# Substitutions in a minibinder against Thermomonosporaceae immunity protein 7

The target is immunity protein 7 of a polymorphic toxin system from Thermomonosporaceae.

Target sequence: MAEWALRAETAAGRSYDAPNEALLLRLLGELGPGNQFLVVDRLDAPNDQHYMQIYRELDGTYTIEYRTGAADQHFETGAADLRQTFTVLTGWATGSPDWREGHDWRQWPVP

Starting binder sequence: MITETITVESADGSRTETVEVVRESPDETALVKLPLALADVPAEEVYLRVYPDGRASAYIVVNGKPHKNDIRVIR

The two are predicted to dock like this:
Amino acid sequence: MAEWALRAETAAGRSYDAPNEALLLRLLGELGPGNQFLVVDRLDAPNDQHYMQIYRELDGTYTIEYRTGAADQHFETGAADLRQTFTVLTGWATGSPDWREGHDWRQWPVP
Amino acid sequence: MITETITVESADGSRTETVEVVRESPDETALVKLPLALADVPAEEVYLRVYPDGRASAYIVVNGKPHKNDIRVIR
């Protein structure tokens, strides 16, 4: 697996350079009360406005949001479980052309 | 006690602020409160997370949930 030009940050205050799939899965699994979000940044992008954030809701579902370069390119969706969330995150991380499929993405913040 | 200063630029690019970052040890991630006006949307809180490696990210709180924001660190 090629090393991704990514950086991960967690609500618990940890950061990780070049996370691989196994680490991303572990970080998602650690989300919960007291550590509710994970942010993954693209380091090879033209600016720091290229990232995905995962927030684990108190009911155990996930909110996924991403930004692609600008505030008007910021979207969010819900995911029911860890598997759905991990599929989206890794698809986004690898640049898969279909990583948005199967989810209803809405602009954030909602007008 | 370890101190440094960081300059940030508002999300819309219209203003800069210089803030002091204070931590008790070099391994600590610091949280630094920022003025609300730096954000590009109405927010309950705006803050900077400064990691031990010196990188920093800005966050805002909207409807009780944190979100990464495009407030920029410019040194």
């Amino acid at each position: 697996m090629a090393e991704w030009a990514l950086r991960a940050e967690t609500a618990a205050g940890r950061s990780y350079d070049a996370p691989n799939e196994a680490l991303l899965l572990r970080l998602l699994g650690e989300l919960g009360p007291g550590n509710q979000f994970l942010v993954v940044d693209r380091l090879d992008a033209p600016n720091d406005q290229h990232y995905m954030q995962i927030y684990r809701e108190l009911d155990g579902t996930y909110t996924i949001e991403y930004r692609t370069g600008a505030a008007d390119q910021h979207f969010e969706t819900g995911a029911a479980d860890l598997r759905q969330t991990f599929t989206v995150l890794t698809g986004w991380a690898t640049g898969s052309p279909d990583w948005r499929e199967g989810h209803d993405w809405r602009q954030w913040p909602v007008p | 006690m370890i101190t440094e200063t960081i300059t940030v630029e508002s999300a819309d690019g219209s203003r800069t602020e210089t803030v002091e970052v204070v931590r008790e040890s070099p391994d600590e991630t610091a949280l630094v409160k920022l003025p609300l006006a730096l954000a590009d949307v109405p927010a309950e809180e705006v803050y900077l997370r400064v990691y031990p490696d010196g990188r920093a990210s800005a966050y805002i709180v909207v409807n009780g949930k944190p979100h990464k924001n495009d407030i920029r660190v410019i040194r």

All structures and binding outcomes described here come from prediction, and none has been measured.

Step 1. With R49M, predicted affinity rises. On strand 4 of the binder, Arg49 hydrogen-bonds to the backbone of target Thr10 and Ala11 and rests against Ala11. Methionine only grazes these residues and target Gly13 and Phe37, while binder Tyr51 and Tyr59 lose their hydrogen bonds to target Glu9. The contacts do not explain the gain, though an uncharged side chain may be easier to shield from water here. R49M is carried forward in the parent, the design on which the next step builds.

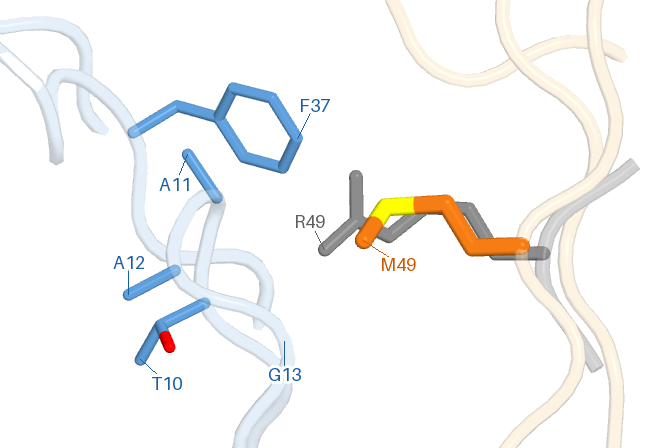
R49M, with the old side chain in gray, the new one in orange, and target Thr10, Ala11, Gly13 and Phe37 in blue. The close-ups each come from a single predicted structure, whose polar contacts are dashed; the text follows the consensus of the predictions, so the two can differ.

Step 2. M49I is predicted to be tolerated, with no gain. The shorter, branched isoleucine keeps only a glancing contact with target Phe37, which suggests that methionine's light contacts with target Thr10, Ala11 and Gly13 contribute little. The parent keeps Met49.

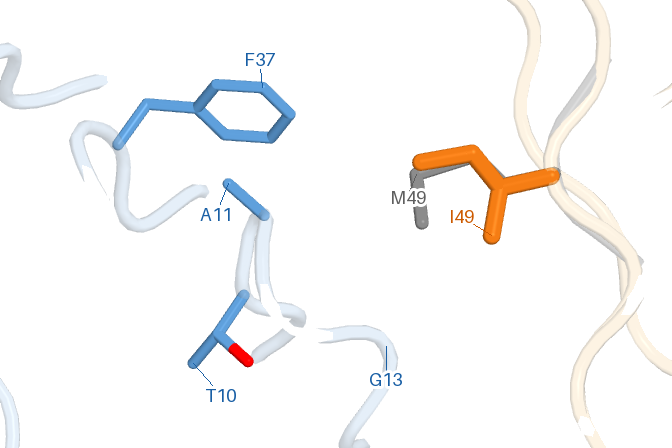
M49I beside target Thr10, Ala11, Gly13 and Phe37.

Step 3. Y51F improves the modelled interface. This strand 4 ring lies across target Glu9, Gly13, Arg14 and Ser15 with or without its hydroxyl, and binder Tyr59 now regains its hydrogen bond to Glu9. The Tyr51 hydroxyl has no bonding partner on the target in the parent, so removing it may spare the cost of burying an unsatisfied polar group. Y51F joins the parent.

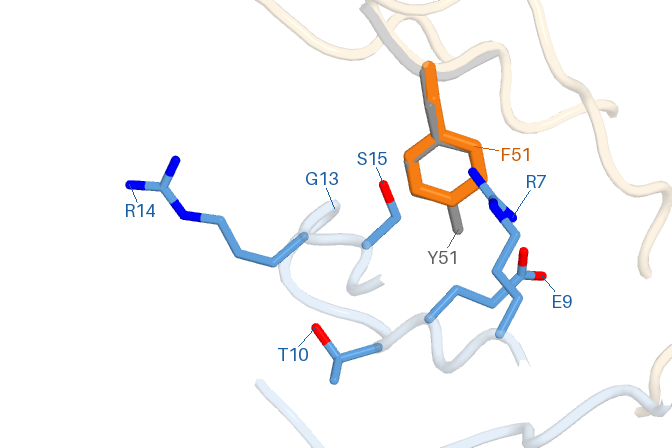
Y51F with target Glu9, Gly13, Arg14 and Ser15.

Step 4. R55S leaves predicted affinity about level. On binder strand 5, Arg55 forms a salt bridge with target Asp17 but also lies against the like-charged target Arg7. Serine gives up both and hydrogen-bonds to Arg7, so the gains and losses plausibly cancel. The parent is unchanged.

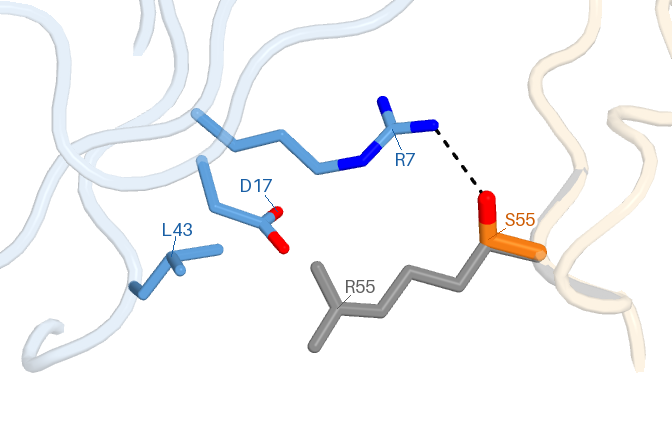
R55S near target Arg7, Asp17 and Leu43.

Step 5. The calculation is indifferent to F51H. Histidine still covers target Glu9, Gly13 and Ser15, loses Arg14, and adds hydrogen bonds to Glu9 and the Gly13 backbone. Binder Met49 gains contact with both Glu9 and Gly13, and binder Tyr59 with Glu9. These additions may only repay the cost of taking a polar ring out of water. Phe51 stays.

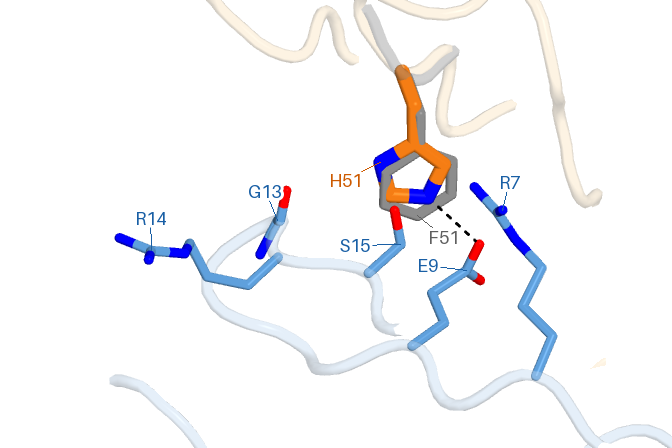
F51H among target Glu9, Gly13, Arg14 and Ser15.

Step 6. R72K is predicted to be neutral. Neither arginine nor lysine at this binder loop position makes lasting contact with the target, and the positive charge is conserved, so the interface has little reason to respond. The substitution is not kept.

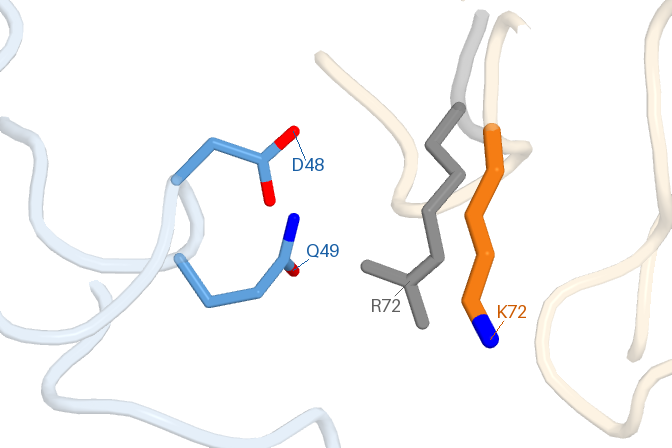
R72K shown with target Asp48 and Gln49.

Step 7. With H67Y, predicted affinity falls steeply. His67, on binder strand 6, hydrogen-bonds to target Glu65 and sits against it and target Trp108. Tyrosine keeps the packing and reaches target Val110, but loses the hydrogen bond. Binder Val41 and Val62 also part from target Pro109 and Trp108 respectively, and binder Lys68 loses its backbone hydrogen bond to target Tyr51. The larger ring seems to push the surrounding interface apart. The parent retains His67.

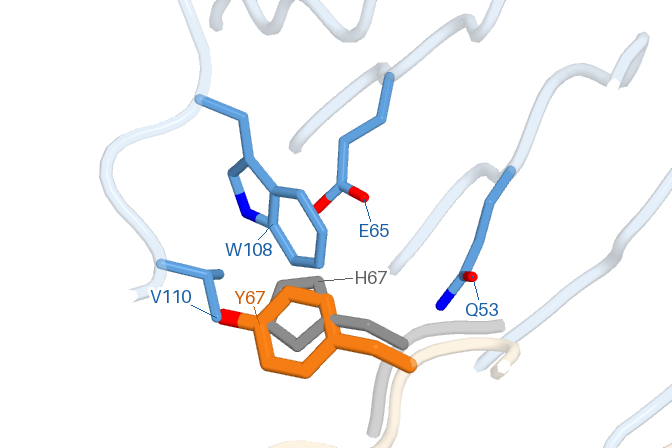
H67Y with target Gln53, Glu65, Trp108 and Val110.

Step 8. P42S, M49V and F51M together are strongly disfavored by the calculation. Binder loop position 42 has no stable contact before or after. Val49 loses the contact that Met49 makes with target Ala11 in the current parent, and Met51 keeps target Glu9 and Ser15 but not Gly13 or Arg14. Binder Thr29 and Tyr59 stop packing against target Gly13 and Val39 respectively, and the salt bridge from binder Asp53 to target Arg7 breaks. Thinner packing along strand 4 is a plausible cause, but no single substitution can be blamed. None is kept.

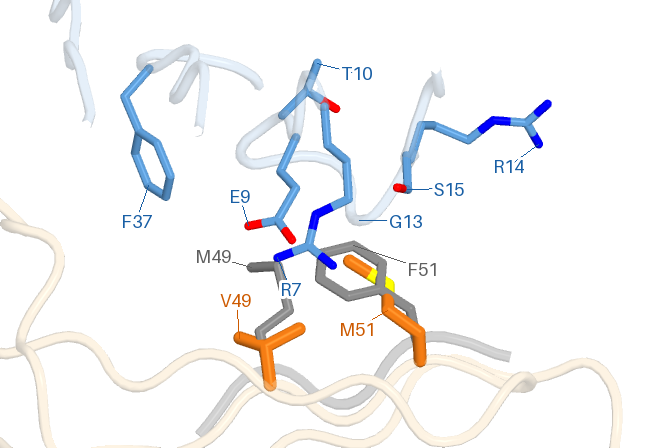
F51M and M49V with target Arg7, Glu9, Gly13, Arg14, Ser15 and Phe37.

Step 9. Y59F makes little difference to predicted affinity. The strand 5 ring remains against target Phe37 and Val39, while the hydrogen bond to target Glu9 disappears with the hydroxyl. Hydrophobic packing therefore appears to be this position's main contribution. The parent keeps Tyr59.

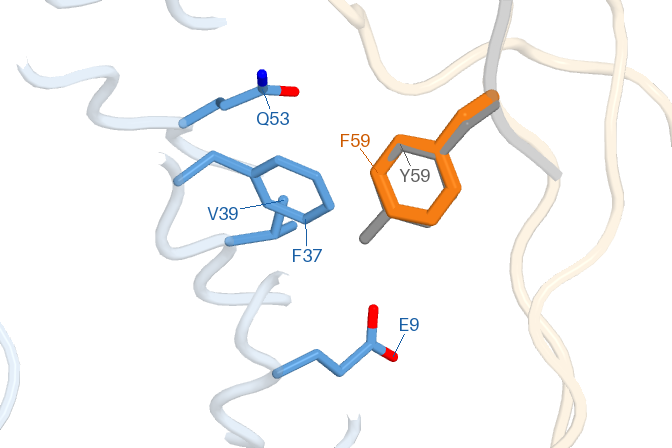
Y59F beside target Glu9, Phe37 and Val39.

Step 10. D70Y is predicted to be severely damaging. In the parent, this loop aspartate rests on target Gln49, and tyrosine extends the contact to target Arg67 and Ala71. Binder Lys68 gains a salt bridge to target Glu9, while binder Val41 leaves target Pro109. The added contacts do not account for the drop, although the bulky ring may shift how the binder sits. The substitution is discarded.

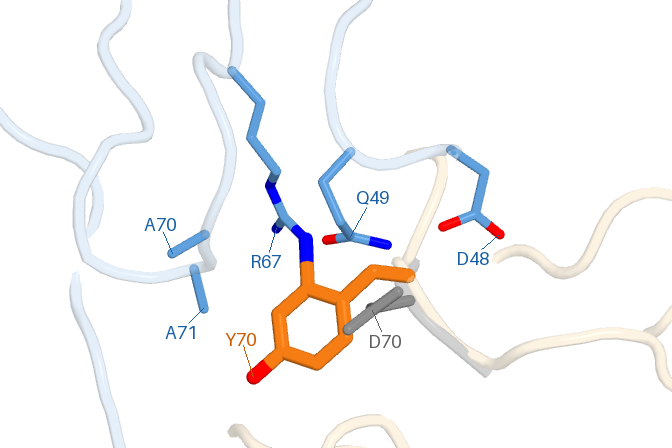
D70Y near target Gln49, Arg67 and Ala71.

Step 11. R55A is neither favored nor disfavored by the calculation. Alanine only brushes target Arg7, removing both the charge repulsion there and the salt bridge to target Asp17. Binder Val41 also loses target Pro109, so losing that contact need not be costly. As in step 4, binder Arg55 seems to offer little net benefit, but it remains in the parent.

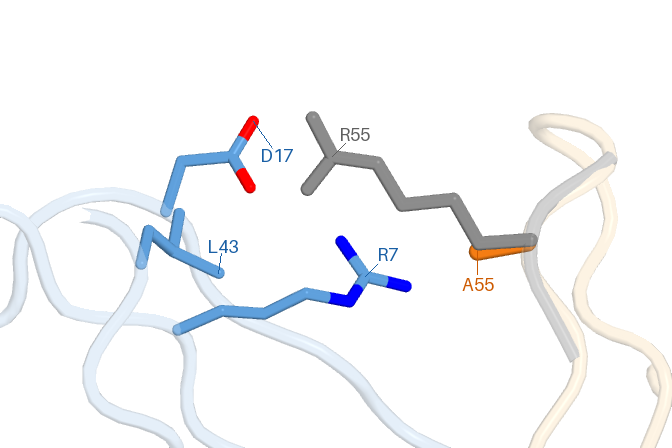
R55A with target Arg7, Asp17 and Leu43.

Step 12. The combination of S10T, V41Q and D70N is predicted to be advantageous. All three lie in binder loops. Position 10 makes no persistent target contact in either form, and Asn70 rests on target Gln49 just as aspartate does. Gln41 keeps valine's contact with target Pro109 and also reaches Trp108. That longer reach could explain the gain, but the effects of the substitutions are not separated. All three enter the parent.

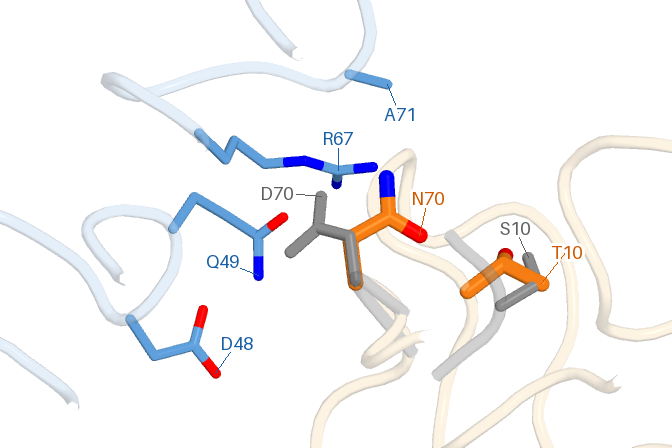
D70N and S10T, shown with target Asp48, Gln49, Arg67 and Ala71.

Step 13. With Y47D, I60R and K68E, the modelled interface deteriorates badly. The binder can no longer be placed reliably, so only the old contacts offer clues. Binder Tyr47 (strand 4) and Ile60 (strand 5) lightly touch target Phe37 and Trp108 respectively. Binder Lys68 (strand 6) forms a salt bridge with target Asp41, makes backbone hydrogen bonds to target Tyr51 and Gln53, and lies against that tyrosine. Reversing its charge probably repels Asp41, but the other substitutions put charges near aromatic surfaces and may share the blame. The parent stands.

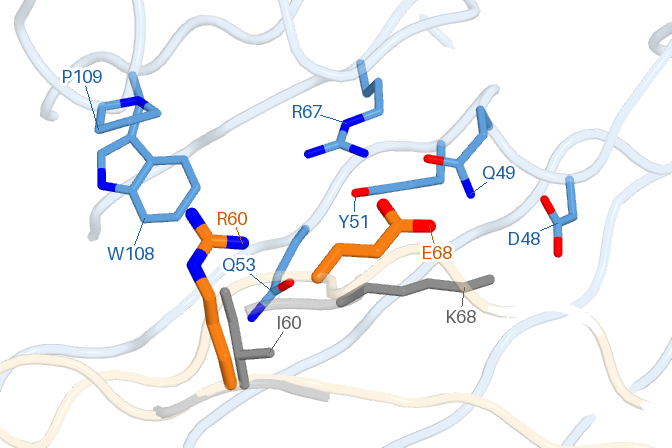
K68E and I60R laid onto the parent's pose, with target Tyr51, Gln53, Arg67 and Trp108.

Step 14. F51W causes a large fall in predicted affinity. Tryptophan covers the same target residues as phenylalanine: Glu9, Gly13, Arg14 and Ser15. Farther away, binder Gln41 trades target Pro109 for Pro111, binder Val62 loses target Trp108, and binder Lys68 gains a salt bridge to Glu9. These scattered changes suggest that the binder must shift to accommodate the larger ring. Phe51 is retained.

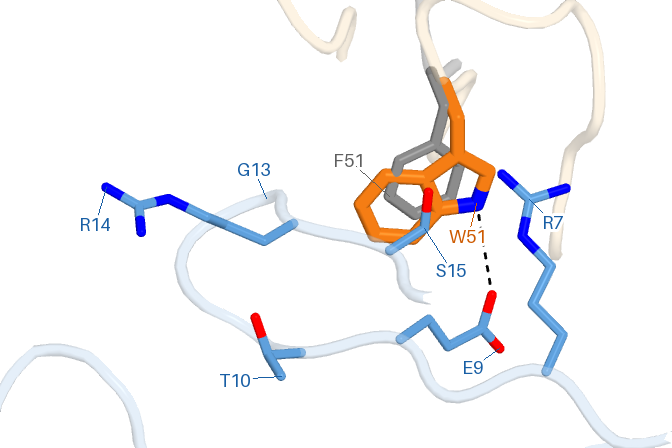
F51W beside target Glu9, Gly13, Arg14 and Ser15.

Step 15. The calculation heavily disfavors Q41E. Glutamate forms a salt bridge with target Arg67 but abandons glutamine's packing against target Trp108 and Pro109, and binder Met49 loses target Ala11. Because the two side chains are nearly the same shape, charge is the likely cause, perhaps drawing the loop away from a surface that suits neutral valine or glutamine. The parent keeps Gln41.

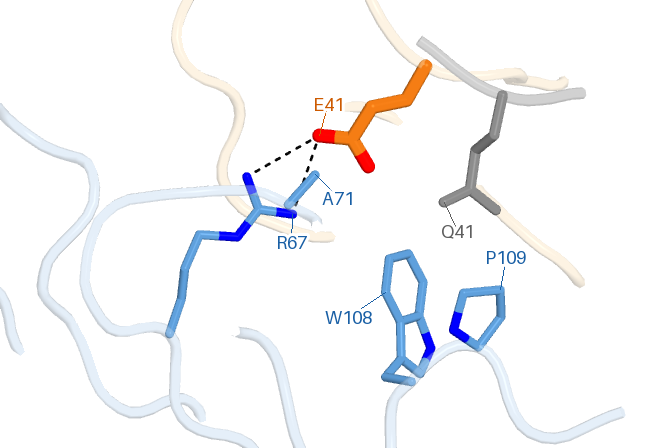
Q41E with target Arg67, Trp108 and Pro109.

Step 16. P66Y is predicted to be very damaging. On binder strand 6, Pro66 nestles against target Phe37 and Tyr55 and makes a backbone hydrogen bond to target Gln53. The variant yields no dependable model of the complex, so its contacts are unknown. Tyrosine may be too large for the site, and it also removes proline's restraint on the backbone. It is not carried forward.

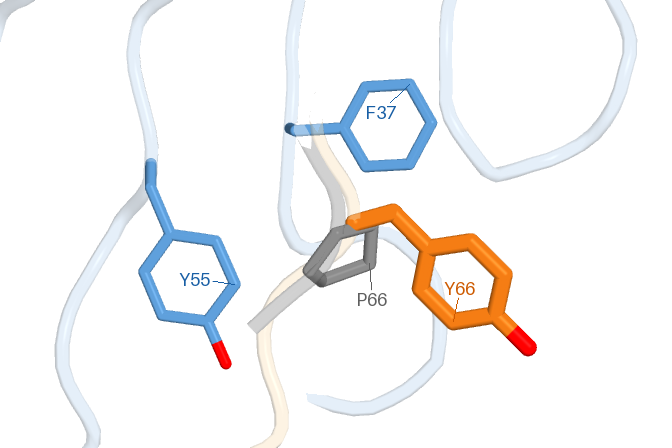
P66Y laid onto the parent's pose, beside target Phe37 and Tyr55.

Step 17. With P66V, predicted affinity falls, though less than with tyrosine. Valine preserves the backbone hydrogen bond to target Gln53 and the contact with Phe37, but loses target Tyr55. A new hydrogen bond from binder Lys65 to target Thr63 does not compensate. Both replacements suggest that proline's compact, rigid ring fits this aromatic patch particularly well. Pro66 stays.

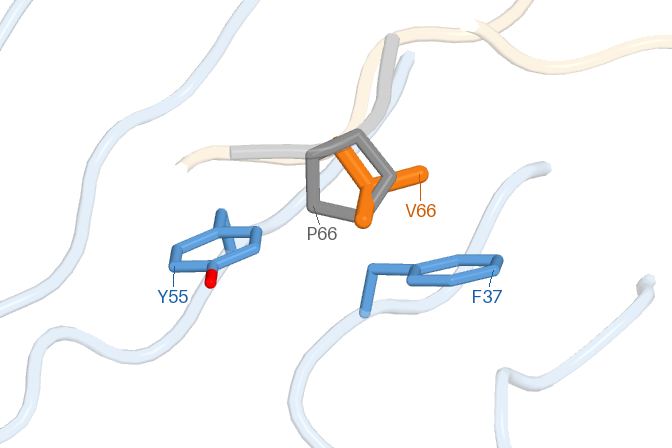
P66V next to target Phe37 and Tyr55.

Step 18. F51A makes the modelled interface deteriorate sharply. Alanine gives up the ring's coverage of target Glu9, Arg14 and Ser15 and scarcely reaches Gly13, while binder Gln41 loses target Pro109. A methyl group is apparently too small to fill this site. The parent is unchanged.

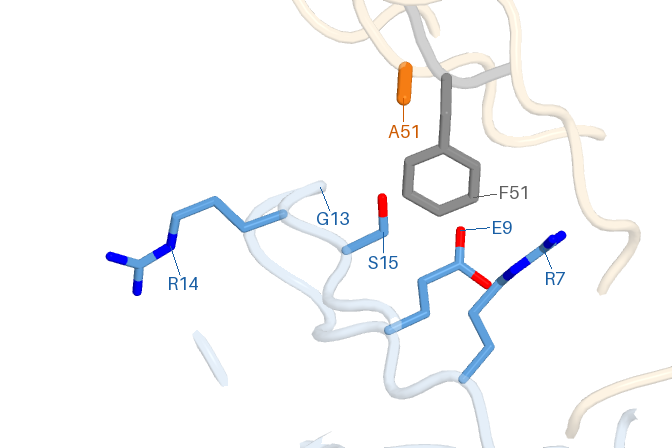
F51A with target Glu9, Gly13, Arg14 and Ser15.

The best design is the parent from step 12, carrying S10T, V41Q, R49M, Y51F and D70N. The calculation favors it far above the starting design and models its interface with confidence.

Final binder sequence: MITETITVETADGSRTETVEVVRESPDETALVKLPLALADQPAEEVYLMVFPDGRASAYIVVNGKPHKNNIRVIR

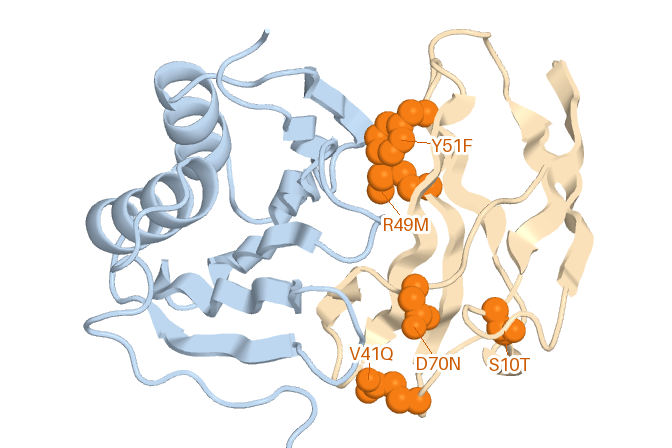
The whole final complex, with the target in pale blue, the binder in pale orange and the side chains that differ from the start as orange spheres.

Against this target, the predictions favor a binder that keeps strand 6 closely fitted. Compact Pro66 sits against target Phe37 and Tyr55, and binder His67 hydrogen-bonds to target Glu65 while touching Trp108. The backbone at binder positions 66 and 68 bonds to target Gln53, and at 68 to target Tyr51 as well. Binder Lys65 and Lys68 pair with target Glu57 and Asp41 respectively, although neither lysine is tested alone.

On strands 4 and 5, the predictions favor a medium-sized ring at binder position 51, with phenylalanine and histidine about equal and tyrosine behind. Position 49 does better with methionine or isoleucine than with arginine, and position 59 accepts tyrosine or phenylalanine against target Phe37 and Val39. In the loops, a neutral side chain at binder position 41 suits the surface at target Trp108 and Pro109, and a small polar one suits binder position 70. Binder positions 55 and 72 tolerate the substitutions tried.

The calculations argue against tyrosine at binder positions 66, 67 and 70, valine at 66, tryptophan or alanine at 51, and glutamate at 41. They also disfavor P42S, M49V and F51M as a group, and likewise Y47D, I60R and K68E. Overall, they favor side chains sized to preserve the existing packing, and an extra hydrogen bond or salt bridge does not by itself raise predicted affinity.